# Reading a nanobody interface on a DUF484 family protein

The target was a DUF484 family protein from Psychromonas, possibly just one domain of it. Its site consisted mostly of strands, with neighbouring loops and a little helix.

Target sequence: MKQNIETLLTLVAEANDGFTQTHLNLSTVVGLLEKNLQGSNAVTVDNLQKEKRLMFIILNAHPDMVGIGVGKTGTDDFDFIAQYPLLALSAKLILTLMTEHLLN

The binder was a 121-residue nanobody, numbered sequentially rather than by an antibody scheme.

Starting design: QVQLVESGGGLVQAGGSLRLSCAASGFLSSNSFTHWYRQAPGKEREWVAAISSRGGSTHYADSVKGRFTISRDNAKNTVYLQMNSLKPEDTAVYYCNVFDWIDPTDGTDYWGQGTQVTVSA

All structures and binding effects here are model predictions, and experiments might disagree. Each mutant was built from the best design so far, called the reference, and compared with it.

## 1. Positions 50, 101 and 109

The first mutant combined A to S at position 50, W to L at 101 and D to H at 109. Binder W101 lay against target I57, L59, G67, F80 and Q83, while A50 and D109 grazed target Q83 and H62, respectively.

The variant showed sharply reduced predicted binding and had no reliable pose. Losing the broad tryptophan ring was a plausible cause, though untested alone.

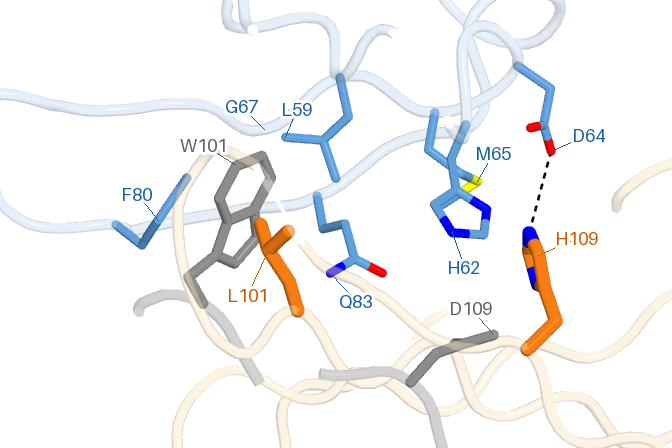
W101L and D109H near target L59, H62, F80 and Q83, with old side chains gray, new ones orange and target residues blue. These views use one predicted model apiece and draw its polar contacts as dashes; the text counts only contacts that most of the models share.

## 2. Positions 33, 50 and 109

Next came F to I at position 33, A to Y at 50 and D to N at 109. Binder F33 covered target F80 through Q83; the other two were peripheral.

Bearing these substitutions, the binder was predicted to bind much less strongly. It could not be placed confidently, and no single change could be blamed.

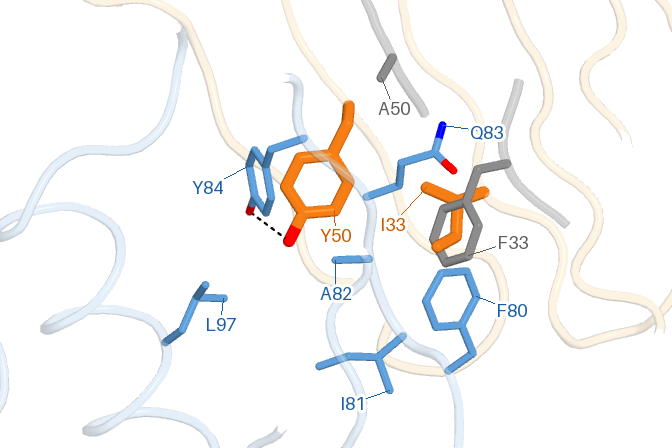
F33I and A50Y beside target F80 through Y84.

## 3. Position 103

The substitution was D to E at position 103, in CDR3, where the aspartate only brushed target F80.

This mutant was expected to bind far less avidly than the reference. No dependable pose emerged, which the aspartate's scant contact did not explain.

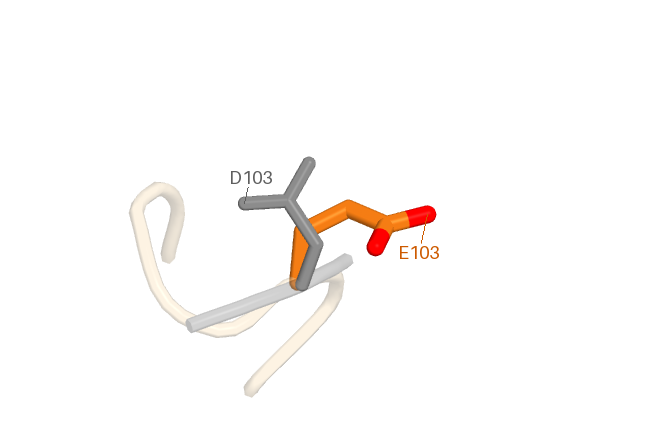
D103E, with no target residue close enough to draw.

## 4. Position 105

This mutant carried T to E at position 105, a CDR3 residue resting on target Q38.

The variant showed reduced predicted binding. The glutamate touched target L37 and hydrogen-bonded to the Q38 backbone, while binder H35 reached target M65. Perhaps these gains did not repay the cost of stripping water from a charged group.

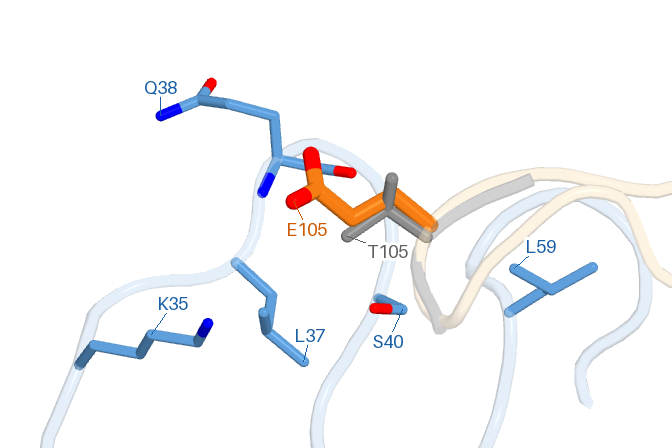
T105E near target K35, L37 and Q38.

## 5. Positions 57, 59 and 106

The substitutions were S to L at position 57, H to Q at 59 and D to P at 106. Binder S57 hydrogen-bonded to target Y84, and H59 leaned on Y84 while bonding to the target's A88 backbone. Binder D106 skimmed target L59.

Bearing all three, the binder was modelled as binding far less strongly, with no settled pose. Lost hydrogen bonds or a proline-constrained CDR3 could have been responsible.

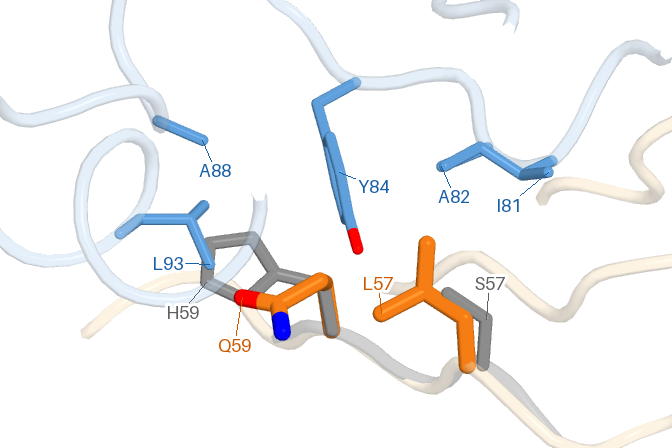
H59Q and S57L overlaid on the reference pose, near target I81, Y84 and A88.

## 6. Position 104

Here the change was P to L at position 104. The CDR3 proline sat against target I57 and F78, its backbone hydrogen-bonded to target S40.

The mutant was expected to bind more avidly and became the reference. Leucine kept those contacts and added target L37 and M55, while binder T105 also met L37. The longer side chain probably filled this hydrophobic patch better.

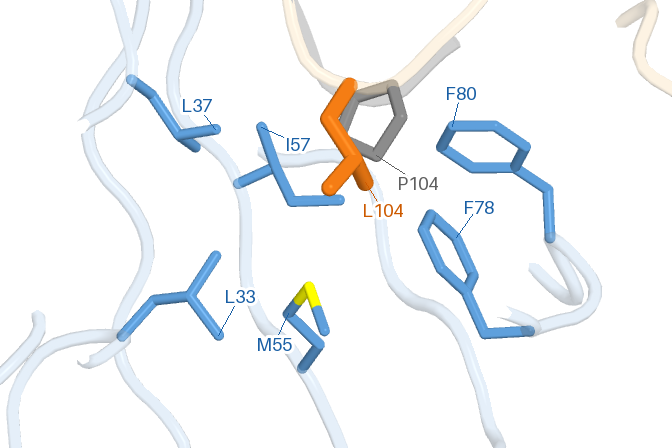
P104L among target L37, M55, I57 and F78.

## 7. Position 59

This mutant had H to F at position 59, in CDR2. The histidine now both packed against and hydrogen-bonded to target Y84.

The variant showed greatly reduced predicted binding and lacked a credible pose. A larger rigid ring, unable to form that hydrogen bond, may have fitted poorly.

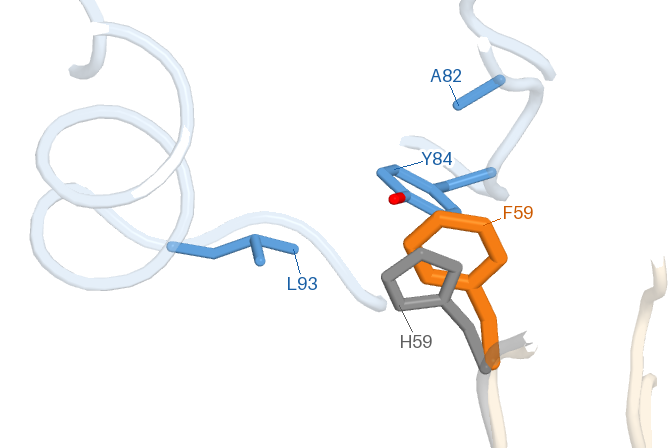
H59F overlaid on the reference pose, near target A82, Y84 and L93.

## 8. Position 33

The substitution was F to W at position 33, whose CDR1 ring spanned target F80 through Q83.

Bearing tryptophan, the binder was predicted to bind much less strongly. Its placement was uncertain, perhaps because the bigger ring crowded the strand.

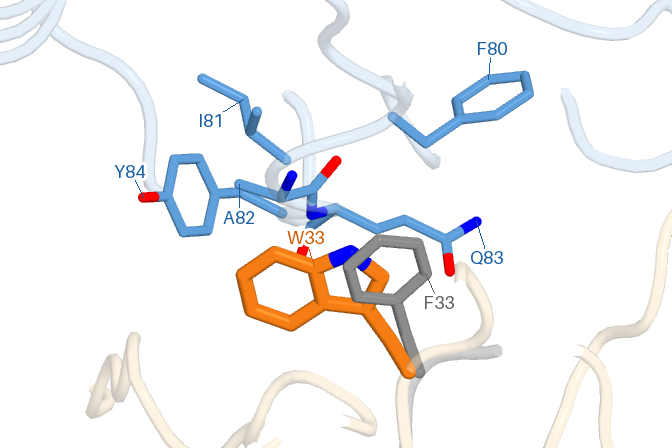
F33W overlaid on the reference pose, beside target F80 through Y84.

## 9. Position 105

T to E at position 105 returned with binder L104 in place, the threonine now touching target L37 and Q38.

The mutant was expected to bind less avidly than the reference. Glutamate hydrogen-bonded to the backbone of target Q38 and G39, and binder G107 bonded to target H62. However, binder L104 lost target M55, so the new bonds may have come at the expense of hydrophobic packing.

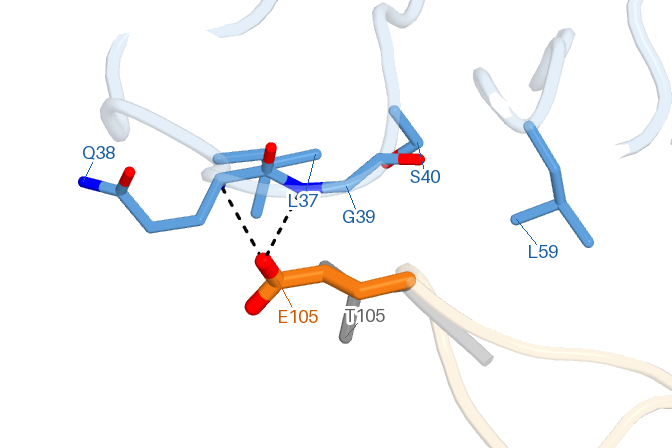
T105E beside target L37, Q38 and G39.

## 10. Position 33

Next was F to S at position 33, replacing the ring over target F80 through Q83.

The variant showed a large drop in predicted binding, with no trustworthy pose. Serine was probably too small and polar to cover that stretch.

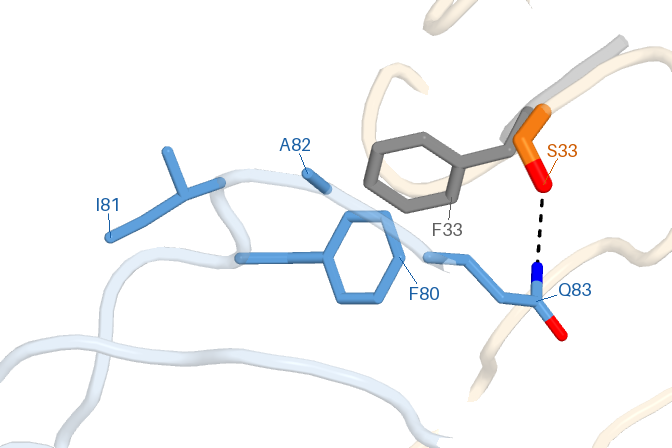
F33S beside target F80 through Q83.

## 11. Position 59

The change was H to M at position 59, where histidine touched and hydrogen-bonded to target Y84.

Bearing methionine, the binder was predicted to bind more strongly, making it the new reference. The hydrogen bond disappeared, but methionine lay along target A82, Q83 and Y84, and binder framework residue W47 gained contact with Y84. A flexible nonpolar chain apparently followed this surface better than a rigid ring.

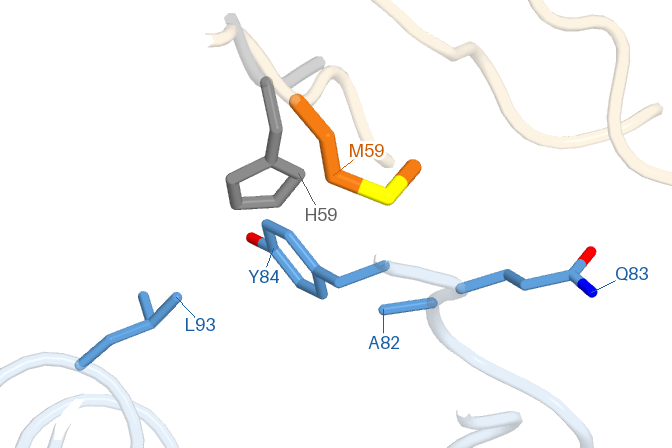
H59M near target A82, Q83 and Y84.

## 12. Positions 31, 103 and 104

This mutant combined N to R at position 31, D to Q at 103 and L to I at 104. Binder N31 touched target F80, and D103 grazed it. Binder L104 contacted target M55, I57 and F78 and bonded to S40.

The mutant was expected to bind far less avidly than the reference. Arginine kept F80, glutamine made no lasting contact, and isoleucine lost M55 and the S40 bond. Binder W101 and T105 also lost target Q83 and Q38, respectively. CDR3 seemed less well seated, though the substitutions' effects could not be separated.

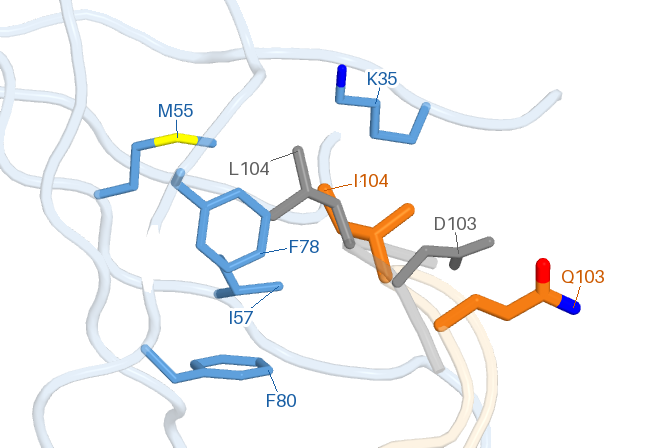
L104I and D103Q near target M55, I57, F78 and F80.

## 13. Position 33

F to S at position 33 was repeated with binder M59 present. The phenylalanine still covered target F80 through Q83.

The variant showed much weaker predicted binding. Serine retained only target F80, and binder M59 traded target A82 and Q83 for A88 and L93, suggesting that the ring also helped position its neighbours.

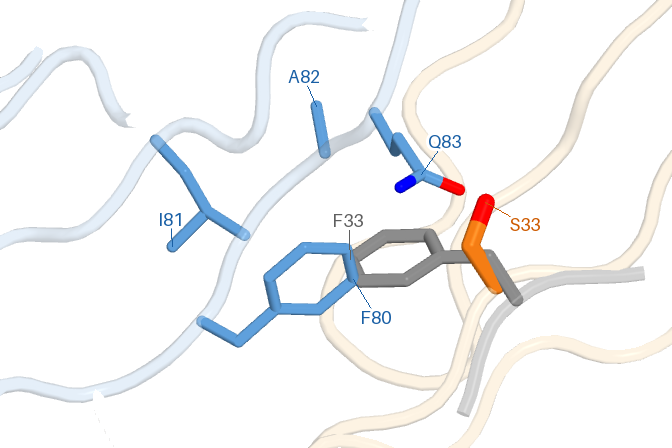
F33S alongside target F80 through Q83.

## 14. Position 105

T to E at position 105 was tried on this reference, whose threonine touched only target Q38.

Bearing glutamate, the binder bound with essentially unchanged predicted strength, and threonine stayed. Glutamate contacted target L37 through G39 and bonded to the Q38 and G39 backbone, perhaps just offsetting the cost of burying charge.

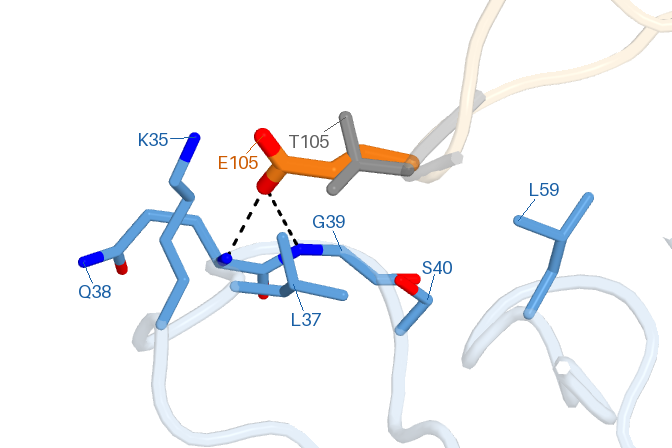
T105E near target L37, Q38 and G39.

## 15. Positions 57, 102 and 109

The substitutions were S to N at position 57, I to L at 102 and D to E at 109. Binder S57 now hydrogen-bonded to the target's I81 backbone, I102 had no persistent contact, and D109 grazed target H62.

The mutant was expected to bind more avidly, and all three substitutions entered the reference. Asparagine preserved the I81 bond, leucine made no stable contact, and glutamate settled against H62. Its extra reach may have helped, but no substitution was isolated.

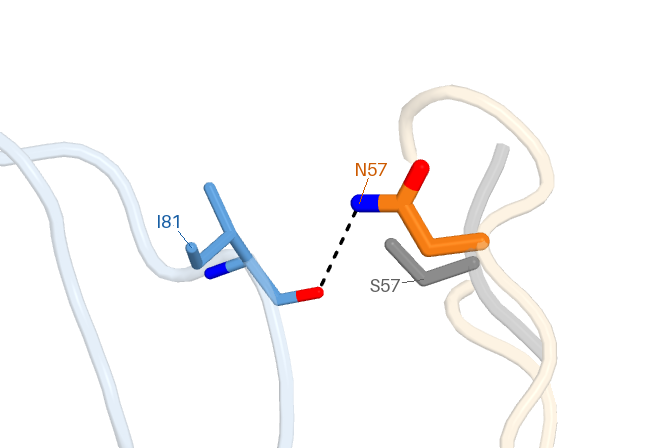
S57N beside target I81.

## 16. Positions 33, 50 and 57

Next came F to V at position 33, A to T at 50 and N to I at 57. Binder F33 spanned target F80 through Q83, A50 brushed Q83, and N57 bonded to the I81 backbone.

The variant showed sharply reduced predicted binding. The pose shifted: valine covered only target F80 and I81, threonine grazed I81, and isoleucine touched V70 and I81 without the hydrogen bond. CDR2 gained bonds to target D79, but binder W47 left target Y84, P85 and A88. Together, the changes seemed to unseat the framework.

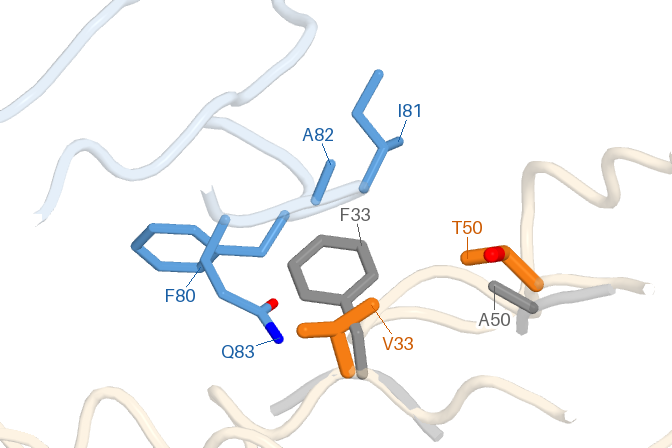
F33V and A50T near target F80 through Q83, with the old binder overlaid on the new pose.

## 17. Position 105

T to E at position 105 recurred, with the threonine against target L37 and Q38.

Bearing this substitution, the binder was predicted to bind about as strongly, so threonine remained. Glutamate again bonded to the backbone of target Q38 and G39, apparently without net benefit.

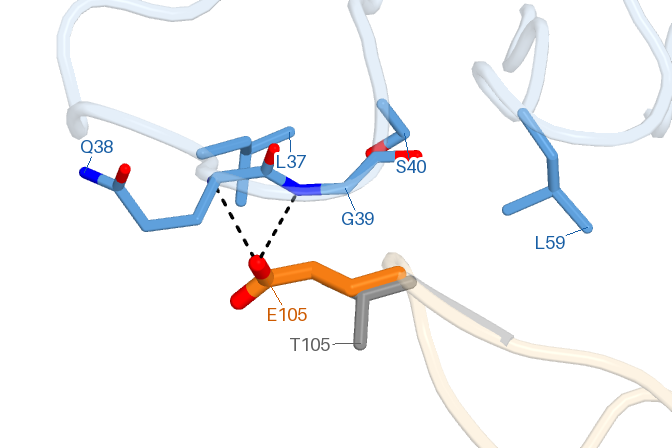
T105E alongside target L37 through S40.

## 18. Position 107

The substitution was G to A at position 107, a CDR3 residue at the fringe of target L59 and H62.

The mutant was expected to bind much as the reference did and was not kept. Alanine stayed peripheral. Binder F99 gained target M65 while binder H35 lost its bond to target Q83, possibly an even trade.

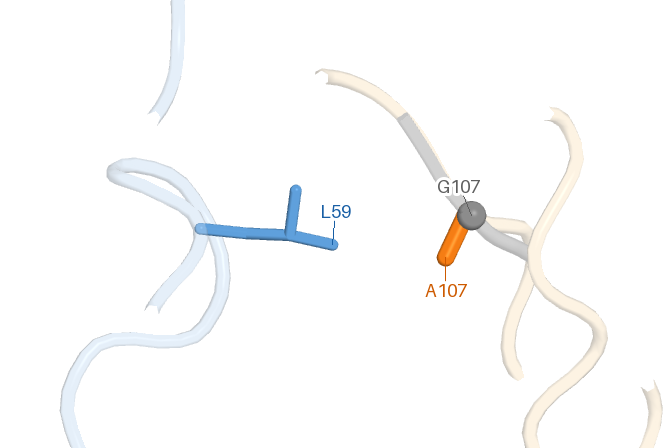
G107A near target L59.

## 19. Position 105

This mutant carried T to S at position 105, where threonine touched target L37 and Q38.

The variant showed roughly unchanged predicted binding and was not adopted. Serine exchanged that packing for a hydrogen bond to the Q38 backbone. Binder L104 gained target L37 while W101 lost a bond to target Q83, changes that may have cancelled out.

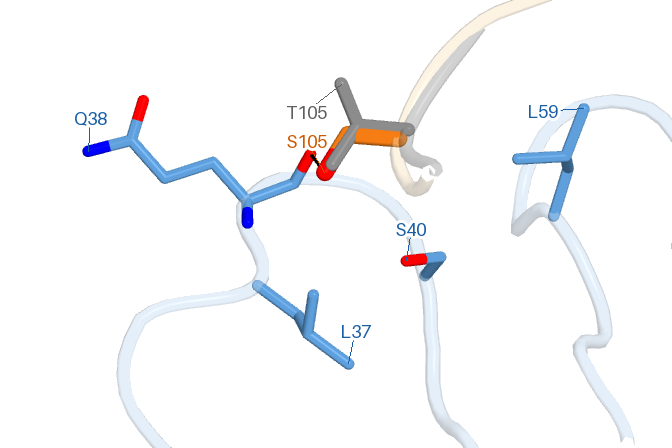
T105S near target L37, Q38 and S40.

## The resulting design

The best design was mutant 15, carrying N57, M59, L102, L104 and E109. It was predicted to bind far better than the starting nanobody, with a confidently modelled interface.

Final design: QVQLVESGGGLVQAGGSLRLSCAASGFLSSNSFTHWYRQAPGKEREWVAAISSRGGNTMYADSVKGRFTISRDNAKNTVYLQMNSLKPEDTAVYYCNVFDWLDLTDGTEYWGQGTQVTVSA

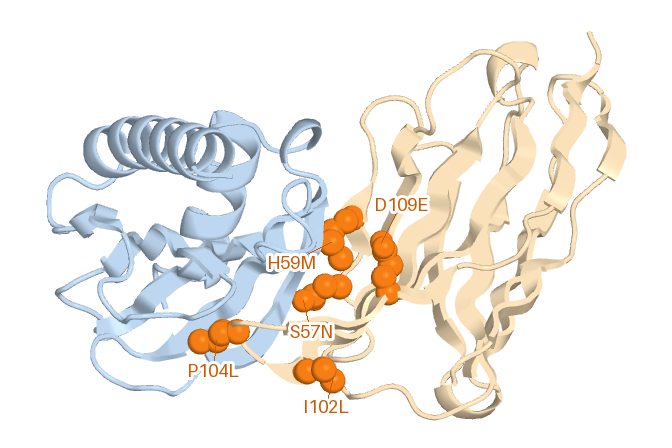
The final complex, with the target pale blue, the binder pale orange and side chains differing from the start as orange spheres.

## What this target wants

The predictions favored close nonpolar packing across the target's strands. Binder position 33 needed phenylalanine over target F80 through Q83, as both serine and tryptophan fared much worse. Leucine suited position 104, against target M55, I57 and F78, and flexible methionine suited position 59, along target A82 through Y84. Binder W47, F99 and W101 supplied further aromatic contact, though none was tested alone.

Polar contacts in the final model linked binder H35 and W101 to target Q83, N57 to the target's I81 backbone, and R54 to target D79 through a salt bridge. Binder E109 rested against target H62.

The predictions argued against resizing F33, placing phenylalanine at position 59 or lengthening D103, despite its slight contact. At position 105, small threonine or serine sufficed, while glutamate's extra hydrogen bonds never improved predicted binding.